The starting design was an 83-residue helical minibinder that had no well-defined resting place on its target, a VRR-NUC domain-containing protein. All structures and binding effects described here were computed rather than measured, so experiments might show otherwise.

Target sequence: MLEREIEKKLVDGVRKLGGRAYKFVSPGNDGVPDRIVVFPQRVPKFIELKTEYGRLSDLQKVQIKRLRNLGQDVRVLYGLRDVERFLEEMRHGI

Starting binder sequence: GVDELRRESPRAWREALGLLVAVAVADNGENVDEIERLMAGLKTALVKMFKASDEGDKEGLREVIEDLKEIRRKIEDLARRMQ

Modelled complex:
């Protein structure tokens, strides 16, 4: 229900900080986080957005683990509070 | 337990991640459809890398590398048109 509001907060916040939050438009390629936050001169961050009540599927858990085993920064953000905390981290260059 | 993935695909991973950054640098709010297609292609390449690595499929990894080369050409062309 509030997913669009959470998404807008992330996209707008990242843009204000000089980055971009891209959504992959690729149905049928499930389990890989569907948002990527990129900043110039920084490593990309893979983002899975969930509402406060959202849950990861088993496939999502597997793919997130694989990405992390490759040394990638993968974040699962639950609700506006997690997005706000993420944006504060990005403001400090993390 | 990702030794084969590290050996076979670390170049492909670095290429894909570099292309994500390159798309972000080229994105000035114009060319929305092309940016969207480039991002979709990169996600497909990531999925292909996972499948090929899981199956030990060296041919699949080679195909991903070729896919990434095509995406690189498109990003470079886009960047030239924008300056």
């Amino acid at each position: 229900m509030l997913e669009r509001e959470i998404e807008k907060k992330l996209v707008d916040g990242v843009r204000k900080l000089g980055g971009r939050a891209y959504k992959f438009v690729s149905p049928g390629n499930d389990g890989v986080p569907d948002r990527i936050v990129v900043f110039p001169q920084r490593v990309p961050k893979f983002i899975e957005l969930k509402t406060e009540y959202g849950r990861l599927s088993d496939l999502q858990k597997v793919q997130i683990k694989r990405l992390r085993n490759l040394g990638q920064d993968v974040r699962v953000l639950y609700g506006l509070r997690d997005v706000e905390r993420f944006l504060e981290e990005m403001r400090h260059g993390i | 337990g990702v030794d084969e993935l590290r050996r076979e695909s670390p170049r492909a991973w670095r290429e894909a991640l570099g292309l994500l950054v390159a798309v972000a640098v080229a994105d000035n709010g114009e060319n929305v459809d092309e940016i969207e297609r480039l991002m979709a292609g990169l996600k497909t390449a990531l999925v292909k890398m996972f499948k090929a690595s899981d199956e030990g499929d060296k041919e699949g990894l080679r195909e991903v590398i070729e896919d990434l080369k095509e995406i690189r050409r498109k990003i470079e062309d886009l960047a030239r048109r924008m300056q």

Each step mutated the template, meaning the best design so far. Mutated positions always refer to the binder.

## Step 1: Positions 36 and 54

Changing E to R at position 36 and D to T at position 54 was predicted to impair binding. Both mutations removed acidic side chains from the second helix, but neither design docked reliably, so no contacts could explain the decline. The starting design remained the template.

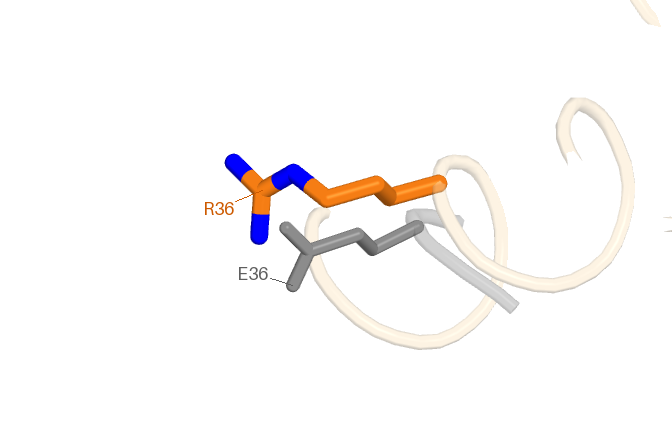
E to R at position 36, with the old binder overlaid on the new pose, the old side chain gray and the new orange; target residues, blue elsewhere, were too distant to draw. Throughout, dashed lines are the polar contacts of just the one model drawn; the text follows the consensus of the predictions, so the two can differ.

## Step 2: Positions 28 and 44

N to D at position 28, with T to K at position 44, gave a far better predicted binder. The design now adopted a definite pose, with K44 of its second helix lying against target loop residues S26 and P27. Binder D28, in a loop, made no consistent contact. Lysine's longer chain may have reached a surface that threonine could not, although neither mutation was tested alone. Both entered the template.

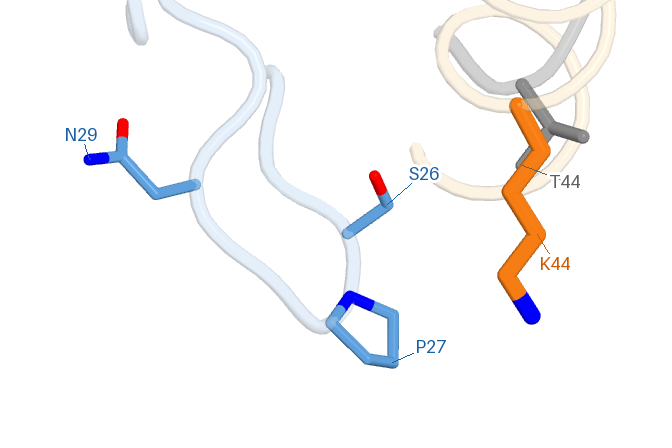
T to K at position 44, with target S26, P27 and N29.

## Step 3: Positions 17 and 24

L to E at position 17 and A to F at position 24 were together predicted to impair binding severely. In the template's first helix, L17 rested against target F46 and Q72, and A24 against target Y22 and V38. The variant had no dependable pose and was dropped. A charge beside an aromatic ring, or a ring in a space suited to a methyl group, could have been responsible.

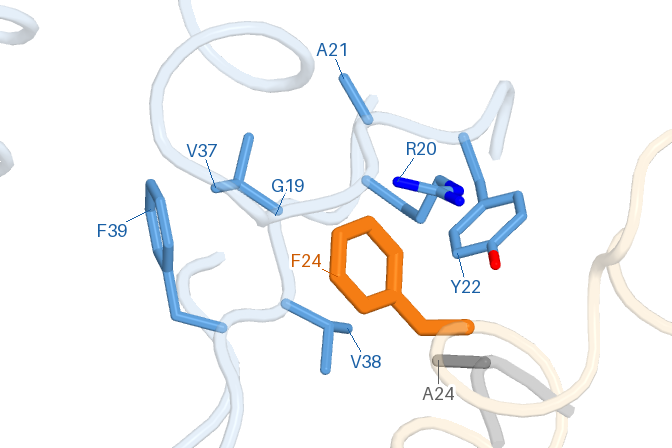
A to F at position 24, overlaid on the earlier pose, with target residues including R20, Y22 and V38.

## Step 4: Positions 39 and 54

A much poorer predicted binder resulted from M to Y at position 39 and D to Y at position 54. Binder M39 had nestled among target Y22, F24 and I36, while binder D54 formed a salt bridge with target R66. A rigid tyrosine may have fitted the hydrophobic patch less well than flexible methionine, and tyrosine could not replace the aspartate's charge. Docking became uncertain, and the template stood.

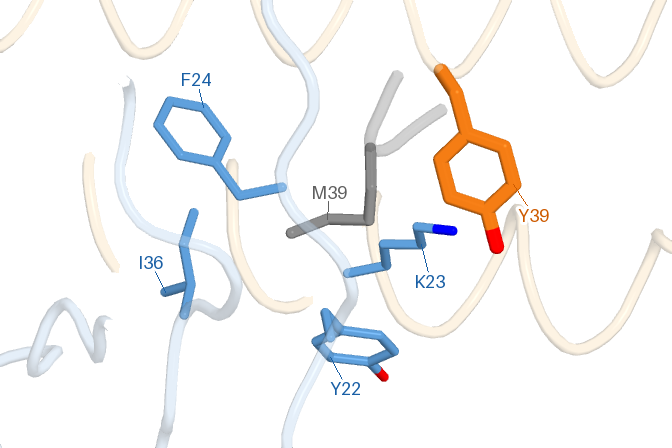
M to Y at position 39, with target Y22, K23, F24 and I36.

## Step 5: Positions 50 and 54

Mutating F to W at position 50 and D to Q at position 54 was predicted to impair binding greatly. On the second helix, binder F50 had leaned on target R66, L67 and L70, a turn away from the D54 salt bridge. The larger indole may have crowded this target helix, or the neutral amide may have held its arginine too weakly. The variant lacked a clear pose and was discarded.

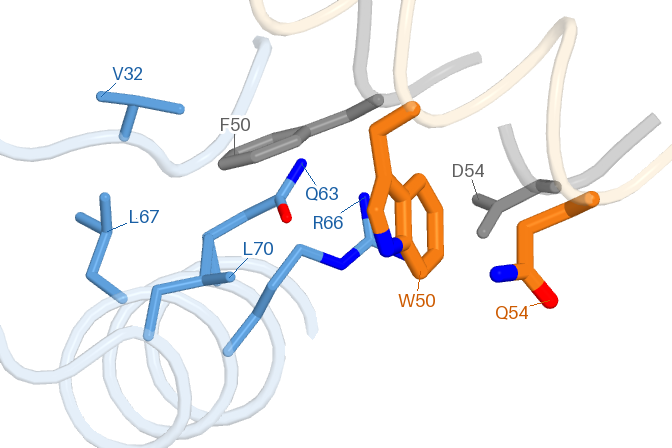
F to W at position 50 and D to Q at position 54, overlaid on the earlier pose, with target V32, Q63, R66, L67 and L70.

## Step 6: Positions 17 and 44

L to Y at position 17 and K to W at position 44 left predicted binding about the same. Binder Y17 kept the leucine's partners, target F46 and Q72, and added I36 and P44. Binder W44 covered target S26 and P27 as lysine had, suggesting that this site did not require a positive charge. Elsewhere, gains came with losses: binder A24, for example, acquired a backbone hydrogen bond to target Y22 but left target V38. The template was retained.

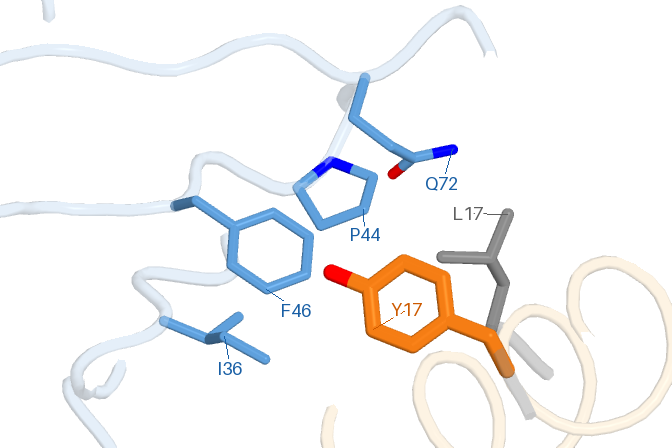
L to Y at position 17, with target I36, P44, F46 and Q72.

## Step 7: Positions 20 and 24

With L to F at position 20 and A to I at position 24, the design became a far poorer predicted binder. Binder L20 had touched target F24 and I36, and binder A24 had met target Y22 and V38. Added bulk on successive turns may have pushed the first helix off the target's strands. No reliable pose remained, and neither mutation was kept.

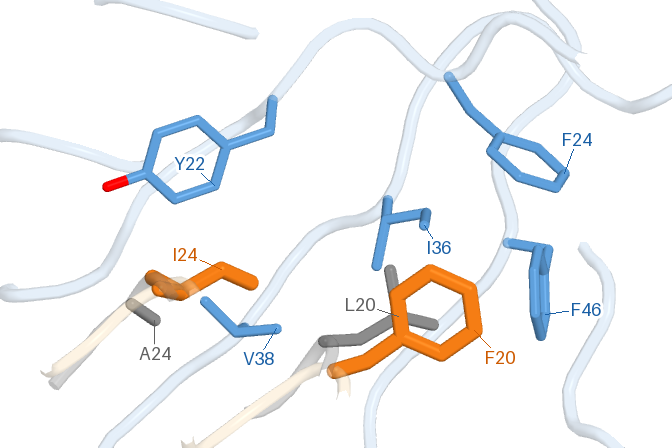
L to F at position 20 and A to I at position 24, with target Y22, F24, I36, V38 and F46.

## Step 8: Positions 3 and 40

D to N at position 3, together with A to S at position 40, was predicted to improve binding. Binder A40 had only grazed target V25 and S26, whereas serine formed a hydrogen bond to the backbone of target V25. Position 3 had no lasting contact before or after. The small hydroxyl therefore seemed the likelier cause, though removing a charge could also have mattered. Both mutations were carried forward.

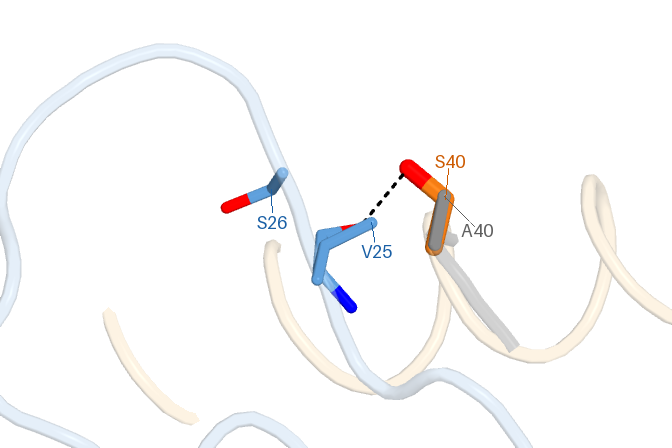
A to S at position 40, with target V25 and S26.

## Step 9: Positions 20 and 43

L to W at position 20 and K to L at position 43 produced a much poorer predicted binder. Binder K43 had hydrogen-bonded to the backbone of target F24 and V32, lain against F24, V25 and V32, and formed salt bridges with target D30 and D34. Leucine could offer hydrocarbon but none of that polar chemistry. Tryptophan may also have been too large for binder L20's place beside target F24 and I36. The pose became undefined, and the template stayed.

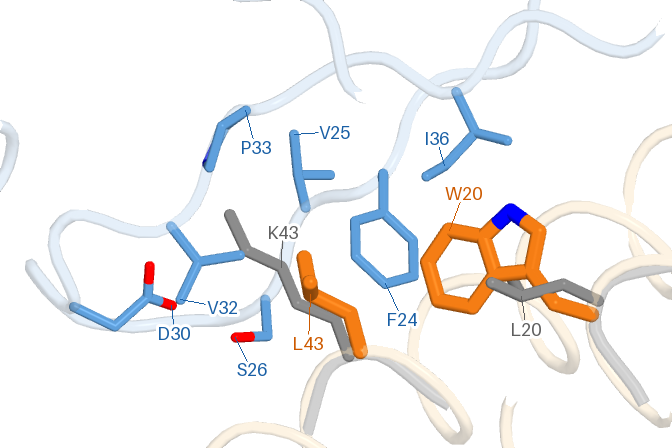
K to L at position 43 and L to W at position 20, overlaid on the earlier pose, with target residues including F24, D30, V32 and I36.

## Step 10: Positions 44 and 54

The pairing of K to S at position 44 with D to E at position 54 was predicted to impair binding sharply. Serine may have been too short to cover target S26 and P27. Glutamate preserved the charge that had paired with target R66, but its extra length could have spoiled the geometry. With no trustworthy pose, these explanations could not be separated. The variant was set aside.

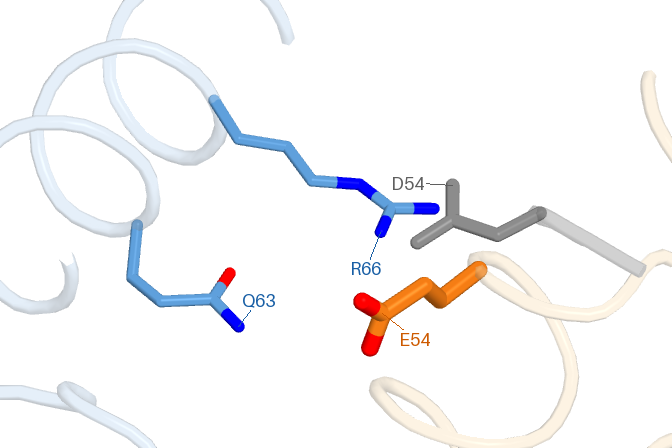
D to E at position 54, with target Q63 and R66.

## Step 11: Positions 36 and 43

E to P at position 36 and K to L at position 43 made a far poorer predicted binder. Binder E36 had only brushed target K23, but proline could have distorted the second helix. Leucine again removed the amino group that had engaged the target's backbone and its acidic D30 and D34. The variant did not dock convincingly and was not adopted.

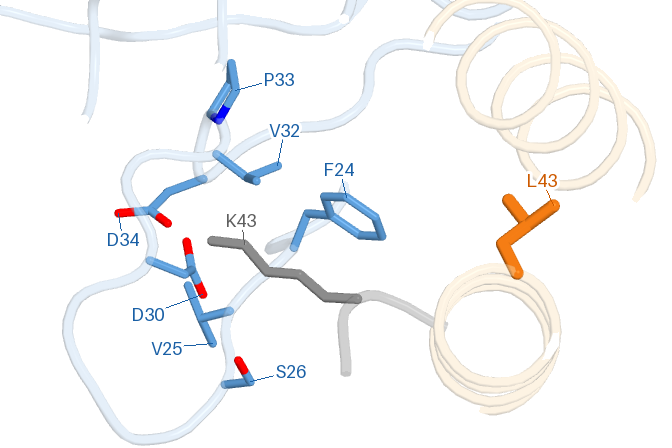
K to L at position 43, overlaid on the earlier pose, with target residues including F24, D30, V32 and D34.

## Step 12: Positions 47 and 54

Changing V to K at position 47 and D to K at position 54 was predicted to impair binding severely. Binder V47 had sat against target D30, where a lysine might have paired favorably. At position 54, however, lysine replaced the partner of target R66 with a like charge, and repulsion may have outweighed any benefit. No settled pose emerged, and the template was unchanged.

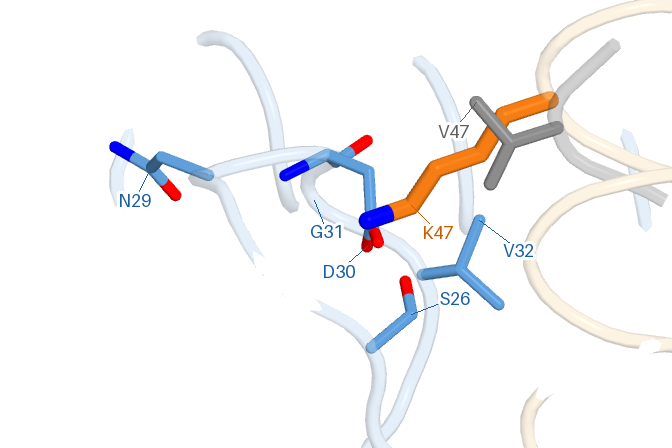
V to K at position 47, overlaid on the earlier pose, with target residues including N29, D30 and V32.

## Step 13: Positions 20 and 27

L to P at position 20 and D to S at position 27 yielded a much poorer predicted binder. Binder L20 had contacted target F24 and I36, while the binder's loop residue D27 had touched and hydrogen-bonded to target Y22. Proline, which lacks a backbone amide hydrogen, may have disrupted the first helix, and serine may have lost the hold on tyrosine. The variant had no secure placement and was dropped.

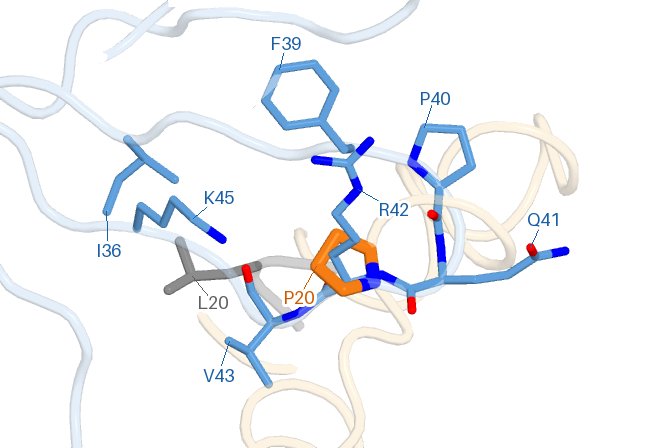
L to P at position 20, overlaid on the earlier pose, with target residues including I36, F39 and P40.

## Step 14: Position 25

V to A at position 25, made alone, was predicted to improve binding greatly. The valine had made no steady contact, but the alanine met target P40. Binder V21 also reached target V38, and target Y22 gained a backbone hydrogen bond from binder A24 and contact with binder V32. In exchange, binder L17 left target Q72, and binder L20 left target F24 and I36. The smaller, helix-favoring residue apparently let the first helix settle differently. This design became the template.

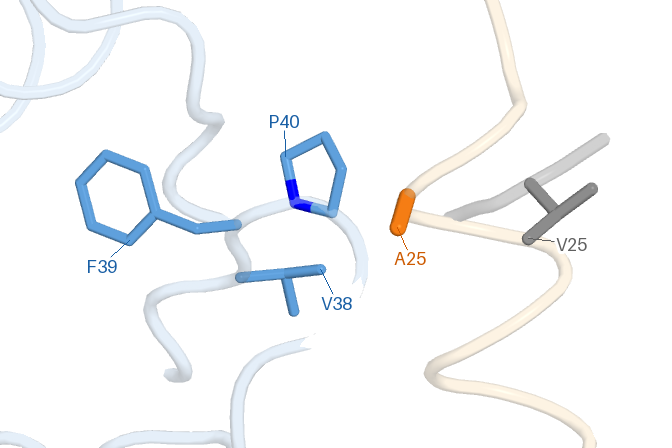
V to A at position 25, with target V38, F39 and P40.

## Step 15: Positions 14 and 25

Predicted binding was essentially unchanged by R to L at position 14 and A to V at position 25. Either residue at position 14 only skimmed target L70 and Q72. The restored valine now touched target V38 and P40, while binder W13 lost target F46 and Q72. Valine was thus tolerated here, arguing against a simple clash as the explanation for the previous step. Binder L14 may have compensated, but the contacts did not show how. The template kept R14 and A25.

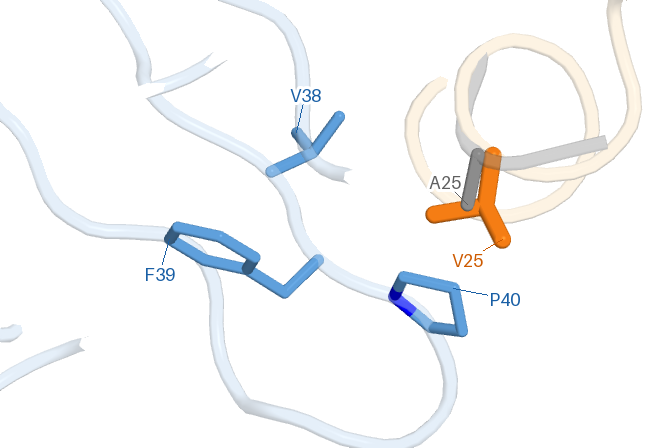
A to V at position 25, with target V38, F39 and P40.

## Step 16: Position 10

P to A at position 10 gave neither a better nor a poorer predicted binder. Both residues made only glancing contact with target L70, suggesting a peripheral position. A new contact between binder M49 and target L70 brought no evident benefit, and the template kept its proline.

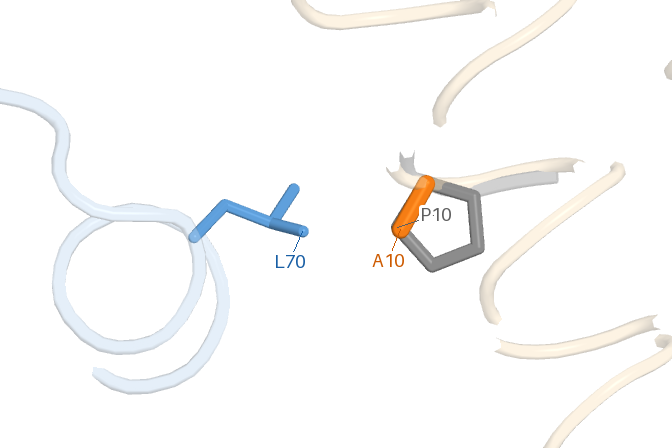
P to A at position 10, with target L70.

## Step 17: Positions 27 and 40

D to Y at position 27 and S to V at position 40 were predicted to impair binding. Position 27 traded a faint contact with target Y22 for one with target R20. Binder V40 rested on target S26 but could not make serine's hydrogen bond to the target V25 backbone. That loss was a plausible cause, although other contacts shifted too, with binder W13 leaving target L70 and binder V32 leaving target Y22. Neither mutation was kept.

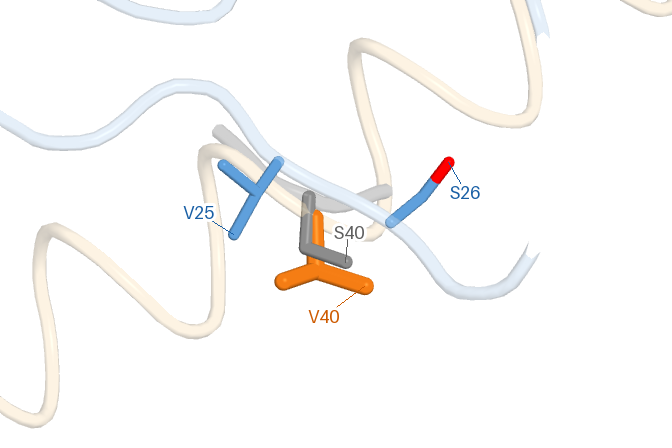
S to V at position 40, with target V25 and S26.

## The final design and its interface

The best design came from step 14 and was a far better predicted binder than the start, with a well-defined interface. It carried D to N at position 3, V to A at position 25, N to D at position 28, A to S at position 40 and T to K at position 44.

Final binder sequence: GVNELRRESPRAWREALGLLVAVAAADDGENVDEIERLMSGLKKALVKMFKASDEGDKEGLREVIEDLKEIRRKIEDLARRMQ

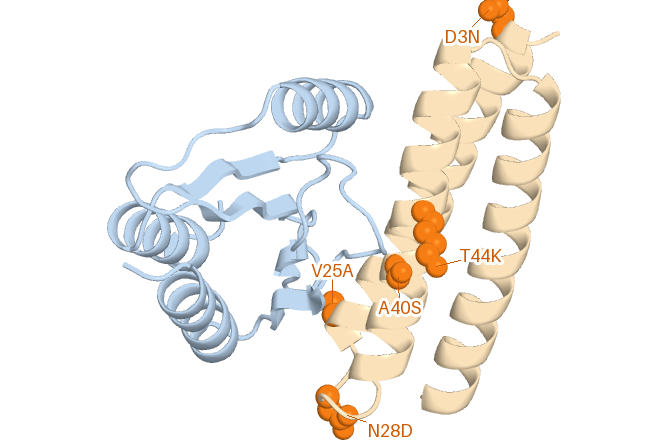
The final complex, with the target pale blue, the binder pale orange and side chains that differ from the start as orange spheres.

On the first helix, the predictions favored a hydrophobic face that tapered from large to small. Binder W13 and L17 lay against target F46, binder V21 met target V38 and P44, and alanines at positions 24 and 25 sat against target Y22 and P40, respectively.

On the second helix, they favored nonpolar contact combined with well-placed polar groups. Binder V32, I35, E36 and M39 gathered around target Y22. The target's loop from F24 to V32 was held by a small hydroxyl at position 40, a long side chain at 44 and a lysine at 43 that engaged both the backbone and target D30, with binder L46 and V47 alongside. Against the target's helix, the favored arrangement was a phenyl ring at position 50 and an aspartate at 54 paired with target R66.

The predictions argued against extra bulk at positions 20, 24, 39 and 50, charge at 17, proline within either helix, and replacing binder K43 or D54 or removing the hydroxyl of S40. Each of these cautions came from paired mutations, so the blame on any single position remained an inference.